Mutating a nanobody against a Myxococcota TonB C-terminal domain-containing protein

The surface covered by the nanobody was a mostly helical face of the target, a TonB C-terminal domain-containing protein from Myxococcota. Alanines, cysteines and a methionine formed a nonpolar patch, bordered by charged side chains and neighboring loops. All structures and binding changes here were computational predictions, not experimental observations.

Target sequence: MNGRLEPALIQKIVRANFDGMRKCYEAGLARNARLEGRVATRFVIEQDGTVSDAVPVSDPAVGSTGPGDVPLPDAEVTACVAARLKMLRFPEPNGGIVRVVYPIVFHPGN

Starting nanobody: DVQLVESGGGLVQPGGSLRLSCAASESIFNVILLAWYRQGPGEQRELVAVIFSSGFPIYADSVKGRFTISRDNAKNMVYLLMSNLRPEDTAVYYCNRLEPGPWGQGTQVTVSS

Modelled complex:
């Protein structure tokens, strides 16, 4: 069943909780000070607004924001971002579940 | 998959503390991520805390500052130290991976005055 949520609302909620995902990246920077790249996560917003099936996307074409961005090479950071997304709550989708692919690009100094 | 057995639950007053334990059937040394989930009455199971192989922890906002997750690789144990417990922490608690394998029996935590 394909539910409906405004994409802007999804972005707003993820952005409001971005500090937690930034902390995932900062922990990775402690291991590798030059760490950077795209973390793309596939997740499902259930009918009750909870998140399930939050997994990193390994396909380099999925969630790409353009030429030159590359997947972030740290499995702990990518798992941490997925865990943070799995902790989020959304408004109940209209008419079913919502499947999302959400990319986040990290650069040193941000 | 690694078998995970939860224990340490019980009845506690608001403001009290409990330590939950999760015993793994195999070495957890190479397991990148282990987690505690909980399921309250009539609710979906939710992720509460995560501990990475590096020792880095993350917490749901609802428990941050009150719960502490840790792991002891030598004993193949994961712990959840719960402090300043509130009635809304009442749930069956489970440990698992982020992409969950089979769920164990869980351990009941009841916070009631």
């Amino acid at each position: 069943m394909n539910g409906r949520l405004e994409p802007a609302l999804i972005q707003k909620i993820v952005r409001a909780n971005f500090d937690g995902m930034r902390k995932c990246y900062e922990a990775g920077l402690a291991r590798n000070a030059r760490l950077e790249g795209r973390v793309a996560t596939r997740f499902v917003i259930e009918q009750d607004g909870t998140v399930s099936d939050a997994v990193p996307v390994s396909d380099p074409a999925v969630g790409s924001t353009g030429p030159g961005d590359v997947p972030l090479p740290d499995a702990e950071v990518t798992a941490c971002v997925a865990a943070r997304l799995k902790m989020l709550r959304f408004p109940e989708p209209n008419g079913g579940i919502v499947r999302v692919v959400y990319p986040i690009v990290f650069h040193p100094g941000n | 998959d690694v078998q995970l057995v939860e224990s340490g639950g019980g009845l506690v007053q608001p403001g009290g503390s409990l330590r939950l334990s999760c015993a793994a059937s195999e070495s957890i040394f190479n397991v990148i991520l282990l987690a505690w989930y909980r399921q309250g009455p009539g609710e979906q199971r939710e992720l509460v805390a995560v501990i990475f192989s590096s020792g880095f922890p993350i917490y749901a906002d609802s428990v941050k500052g009150r719960f502490t997750i840790s792991r002891d690789n030598a004993k193949n144990m994961v712990y959840l130290l719960m402090s300043n417990l509130r009635p809304e922490d009442t749930a069956v608690y489970y440990c698992n991976r982020l992409e969950p394998g089979p769920w164990g029996q869980g351990t009941q935590v009841t916070v009631s005055s």

Residues were numbered sequentially along each chain, not by an antibody scheme. In the starting model, the binder's CDR2 lay across the helices: Phe52 against target Glu76, Ala79 and Cys80, Phe56 against target Ala27, and Ile58 against target Cys80, Arg84 and Met87, with Ser54 hydrogen-bonded to target Glu76. In the binder's framework, Leu47 rested on target Ala83, Lys86 and Met87, and Glu46 formed a salt bridge with target Arg89. CDR1 and CDR3 added further contacts. Every mutation was made in the binder, and each mutant was built on and compared with the current lead, initially this starting design.

The first mutant combined Val50Tyr, Phe52His and Ser53Tyr in CDR2, and predicted affinity decreased sharply. Val50 had only grazed target Ala83 and Met87, and Ser53 had only grazed target Glu76, while Phe52 had lain firmly on the helix. The mutant could not be placed reliably on the target. Two bulky tyrosines may have crowded the interface, but their effect could not be separated from that of the histidine.

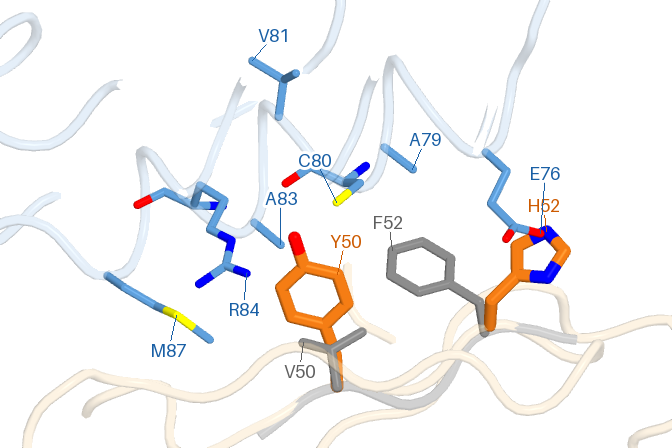
Phe52His and Val50Tyr laid onto the earlier design's pose, with old side chains in gray, new ones in orange and target residues, including Glu76, Cys80, Ala83 and Met87, in blue. The close-ups each come from a single predicted structure, whose polar contacts are dashed; some don't hold up in repeat predictions, and the text doesn't count them.

Phe52His alone was also predicted to impair binding severely. The phenyl ring had covered target Glu76, Ala79 and Cys80, and with histidine there was no dependable bound structure. An imidazole carries nitrogens that need hydrogen-bond partners, so it was probably a poor match for the alanine and cysteine beneath it. This mutation could have been enough to account for the preceding result.

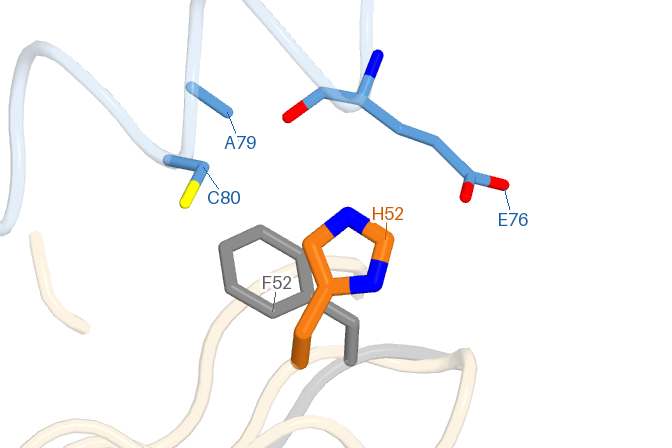
Phe52His beside target Glu76, Ala79 and Cys80.

Ser54Ala, also in CDR2, scored far below the current lead. Serine had hydrogen-bonded to target Glu76, whereas the alanine mutant had no convincing placement. Since alanine is essentially serine without its hydroxyl, the result suggested that this small donor to the target's carboxylate helped anchor the loop.

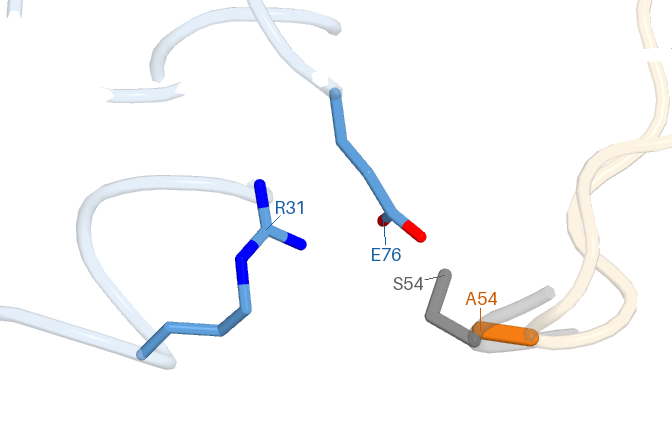
Ser54Ala with target Arg31 and Glu76.

With Phe52Gly, Ser53Gly and Tyr59His together in CDR2, the modelled interaction got weaker. Gly52 kept only a faint touch on target Glu76 in place of the ring's broad coverage, although the backbone of Gly53 gained a hydrogen bond to that glutamate. Tyr59 had brushed target Arg84 and Met87, and His59 brushed only the methionine. Elsewhere Phe56 reached target Lys23, but the Glu46 salt bridge was lost, as were the contacts of Leu98 with target Ala82 and Glu99 with target Val55. The gains apparently did not repay these losses.

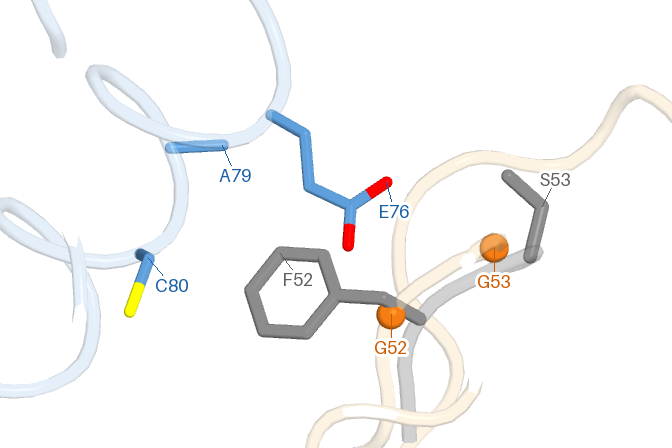
Phe52Gly and Ser53Gly near target Glu76, Ala79 and Cys80.

Leu33Thr in CDR1, Ser54Tyr in CDR2 and Leu98Phe in CDR3 were together expected to hurt binding badly. Leu33 had rested on target Ala79, and Leu98 had sat against target Ala82 and Ala83 while its backbone hydrogen-bonded to target Lys86. The model settled on no trustworthy arrangement for the mutant. Losing Ser54 was a plausible cause, since tyrosine holds its hydroxyl much farther from the backbone, but the other mutations may have contributed.

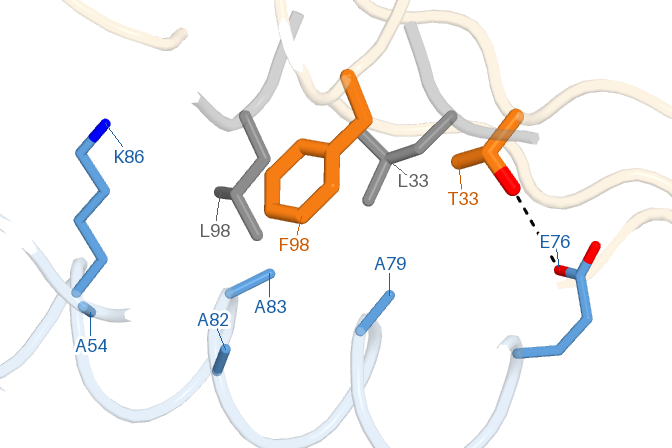
Leu98Phe and Leu33Thr with target residues including Ala79, Ala82, Ala83 and Lys86.

Predicted affinity decreased for the CDR2 combination Phe56Trp, Ile58Leu and Tyr59His. Trp56 gave up the contact with target Ala27 and only skimmed target Arg84. Leu58 held on to target Arg84 and Met87 but no longer reached Cys80, and His59 again touched only target Met87, lightly. The replacements at 56 and 58 were still hydrophobic, so shape seemed to matter as well as chemistry, though no one mutation could be blamed.

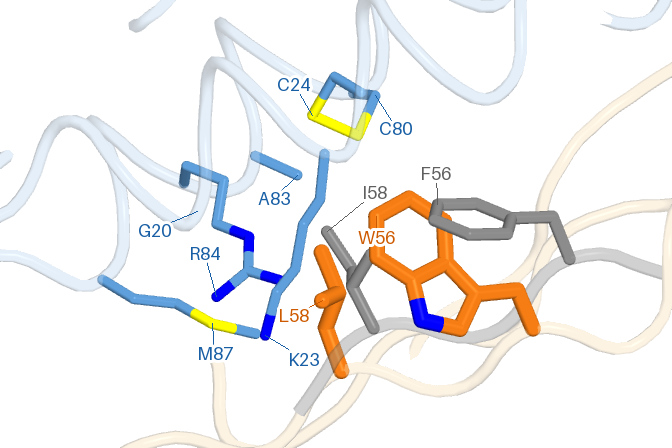
Ile58Leu and Phe56Trp among target residues including Lys23, Cys80, Arg84 and Met87.

The mutant carrying Phe52Leu and Ser54Asp in CDR2 with Leu98Tyr in CDR3 scored well below the current lead, a large drop. Its position on the target was too uncertain for contacts to be read. Aspartate would have put a negative charge where serine had donated a hydrogen bond to target Glu76, making repulsion a likely factor. Tyrosine may also have been too bulky against target Ala82 and Ala83. The effect of Leu52 itself remained unknown.

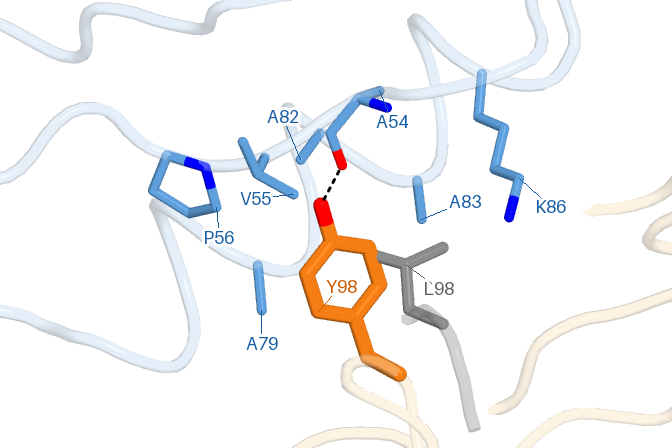
Leu98Tyr with target residues including Val55, Ala82, Ala83 and Lys86.

Glu99Val in CDR3 was predicted to impair binding. Both glutamate and valine lay against target Val55, so the contacts did not explain the decline. Pairing that target valine with a more hydrophobic neighbor brought no modelled benefit.

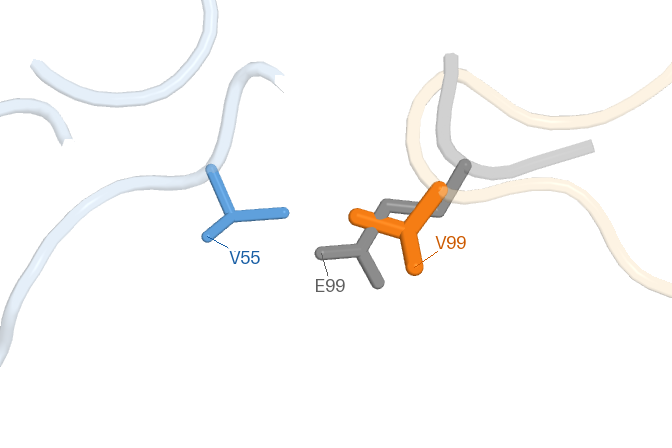
Glu99Val next to target Val55.

Gly101Asn, also in CDR3, was expected to help. Neither residue made a lasting contact with the target, yet the interface shifted. Ser53 and the backbone of Ser54 gained hydrogen bonds to target Glu76, while Leu98 lost its contact with target Ala82 and its backbone bond to target Lys86, and Glu99 left target Val55. Replacing a flexible glycine may have altered the loop and the seating of the nanobody, an indirect effect. This mutant became the current lead.

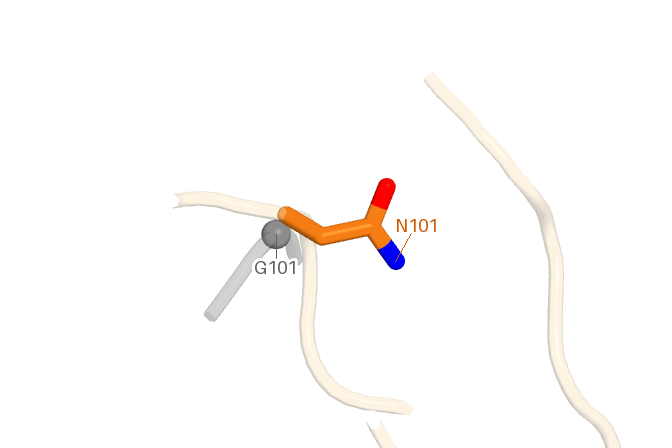
Gly101Asn, with no target residue near enough to be drawn.

Adding Phe52Leu, Ser53Arg and Phe56Tyr in CDR2 made the modelled interaction stronger. Leu52 retained only target Cys80 of the phenylalanine's partners, and Arg53 merely grazed target Glu76, to which serine had been hydrogen-bonded. Tyr56 kept the ring's contacts with target Ala27 and Cys80 and added a hydrogen bond to target Arg84. Val50 settled on target Ala83 as Ile58 left it, and Leu98 regained target Ala82. The new hydroxyl, or a positive charge near the glutamate, might have helped, but neither was isolated. The result did show that position 52 need not be aromatic in this setting. All three mutations joined Asn101 in the current lead.

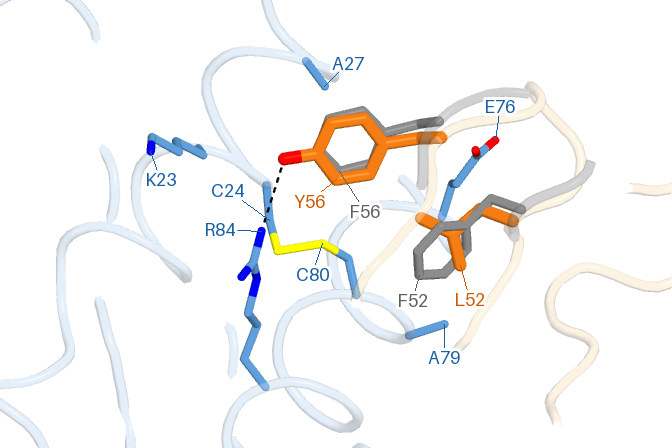
Phe56Tyr and Phe52Leu with target residues including Ala27, Glu76, Cys80 and Arg84.

Tyr56Trp scored below this new lead. Tryptophan stayed on target Ala27 but lost both the contact with target Cys80 and the hydrogen bond to target Arg84. Together with the earlier Trp56 mutant, this suggested that a single six-membered ring fitted the site better than the larger indole.

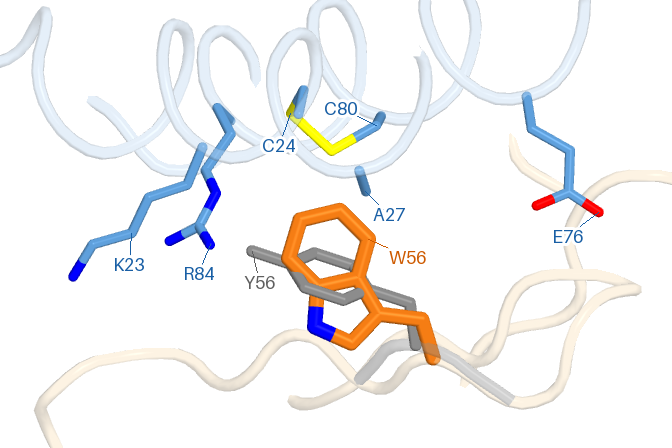
Tyr56Trp with target residues including Ala27, Cys80 and Arg84.

Val31Ser in CDR1 left predicted affinity essentially unchanged. Neither side chain engaged the target consistently, which fitted the indifference to polarity here. Neighboring Ile32 picked up a contact with target Ala79 without a clear benefit, and the mutation was not kept.

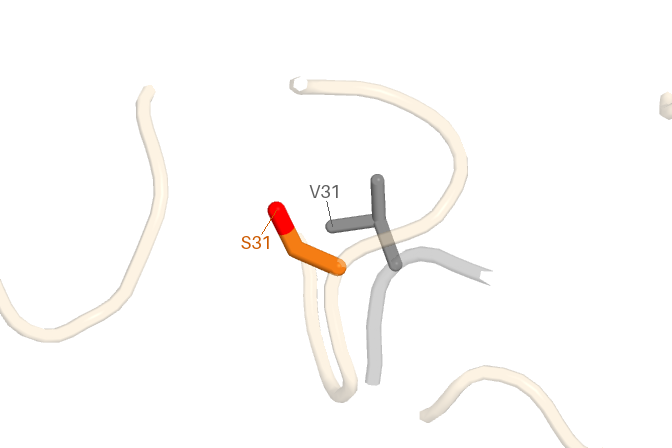
Val31Ser, with no target residue within drawing range.

One position along, Ile32Pro was predicted to impair binding greatly. Isoleucine had lain against target Ala75 and Glu76, and the proline mutant yielded no credible complex. Proline has a shorter reach, restricts the backbone and lacks an amide hydrogen, so it may have both removed that contact and distorted CDR1.

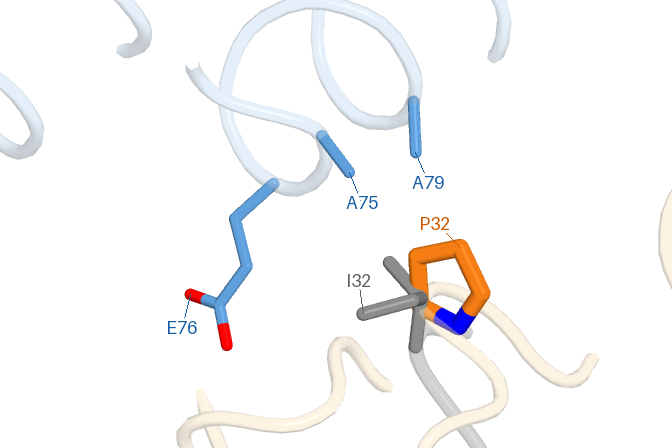
Ile32Pro beside target Ala75, Glu76 and Ala79.

Asn30Arg in CDR1 scored about level with the current lead. Like asparagine, arginine found no stable partner on the target. An unfavorable approach between the binder's Lys64 and target Arg84, both positive, disappeared, but this did not translate into a predicted gain. Asn30 was retained.

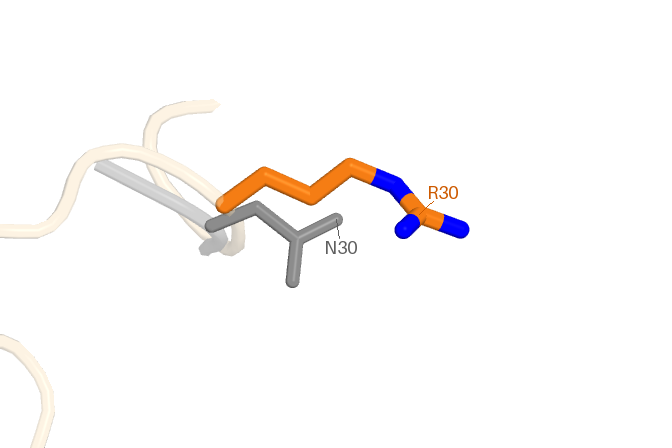
Asn30Arg, shown without target residues because none was close enough.

With Leu33Ala in CDR1, predicted affinity increased. Leucine had pressed on target Ala79, which alanine only just reached. Ile32 took up contact with that residue, and framework Tyr37 gained a hydrogen bond to target Lys86. Meanwhile Leu52 left target Cys80, Leu98 left target Ala82, and Tyr56 lost its hydrogen bond to target Arg84, so that bond was evidently dispensable. The smaller side chain may have let the nanobody sit more comfortably on the helix. Threonine, also smaller, had been tried only alongside other mutations and offered no clean comparison. Ala33 was carried into the current lead.

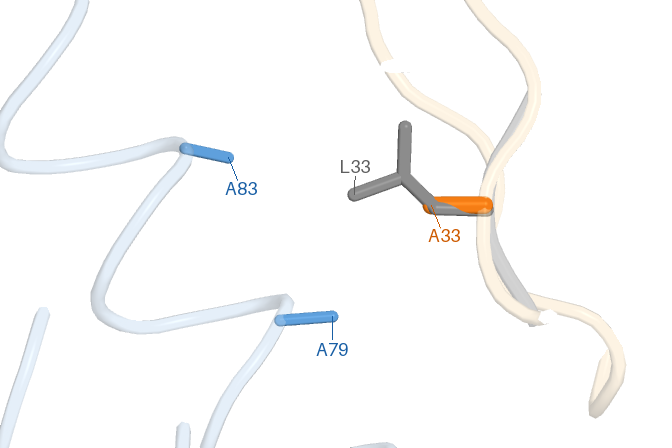
Leu33Ala with target Ala79 and Ala83.

Val50Ile in CDR2 made the modelled interaction much weaker. Isoleucine kept valine's contact with target Ala83 and extended to target Met87, but the hydrogen bond from Tyr37 to target Lys86 and the salt bridge from Glu46 to target Arg89 both vanished. One extra carbon in a tight spot may have pushed the framework away from the target, a reading that also fitted the earlier Tyr50 mutant.

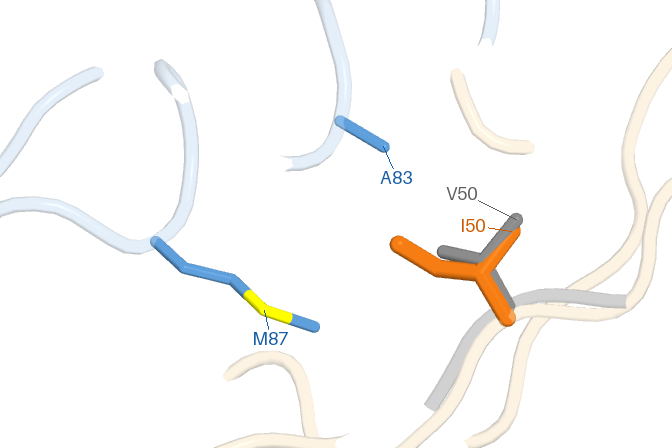
Val50Ile against target Ala83 and Met87.

Combining Val50Ile with Tyr56Arg and Ile58Ala, all in CDR2, was expected to hurt severely. Tyr56 had covered target Ala27 and Cys80, and Ile58 had spanned target Cys80, Arg84 and Met87; the mutant had no well-defined binding position. Arginine would have brought positive charge near target Arg84, and alanine would have exposed nonpolar surface. Because Val50Ile was already so costly in the predictions, their separate effects could not be judged.

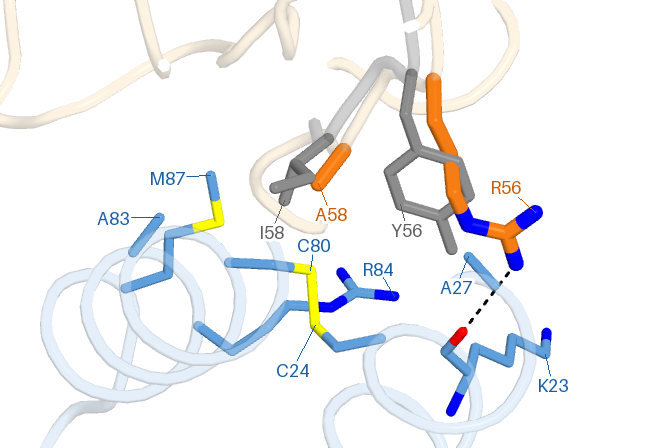
Tyr56Arg and Ile58Ala with target residues including Ala27, Cys80, Arg84 and Met87.

The best design overall carried Leu33Ala, Phe52Leu, Ser53Arg, Phe56Tyr and Gly101Asn. It scored far above the starting nanobody, and its interface was predicted with confidence.

Final nanobody: DVQLVESGGGLVQPGGSLRLSCAASESIFNVIALAWYRQGPGEQRELVAVILRSGYPIYADSVKGRFTISRDNAKNMVYLLMSNLRPEDTAVYYCNRLEPNPWGQGTQVTVSS

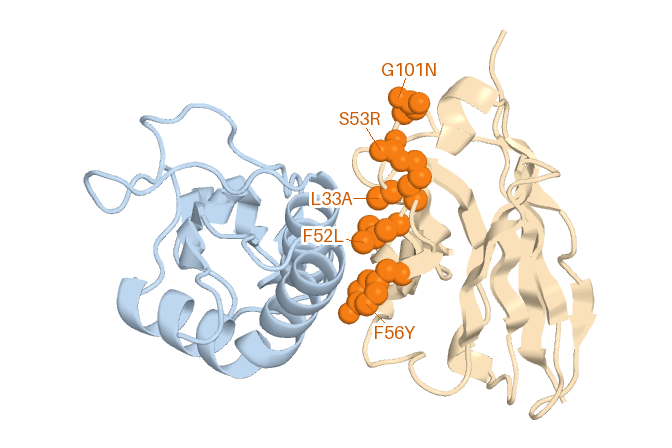
The whole final complex, with the target in pale blue, the binder in pale orange and side chains that differ from the start as orange spheres.

Taken together, the predictions favored a binder that fitted closely over the target's nonpolar helical patch and paired with its charged rim. At target Glu76 they favored the binder's Ser54, hydrogen-bonding through side chain and backbone, with nonpolar Leu52 alongside and Ile32 over target Ala75, Glu76 and Ala79. Target Ala27 and Cys80 suited a single aromatic ring at binder position 56, and Ile58 covered target Cys80, Arg84 and Met87. Near target Ala79 and Ala83, compact side chains were preferred: alanine at binder position 33 and valine at 50. The binder's Leu47 and Leu98 completed the nonpolar cover, while Tyr37 and the Leu98 backbone bonded to target Lys86 and Glu46 paired with target Arg89. Asn101 was favored without a steady contact of its own, and Arg53 only as part of a combination.

The predictions argued against replacing the binder's Ser54, enlarging position 50, or placing histidine at 52, tryptophan at 56, proline at 32 or valine at 99. Aromatic residues at 98 and replacements for Ile58 appeared only in poorly scoring combinations, so the case against them was less certain. On this surface, fit appeared to count for more in the modelled interaction than added hydrophobic bulk.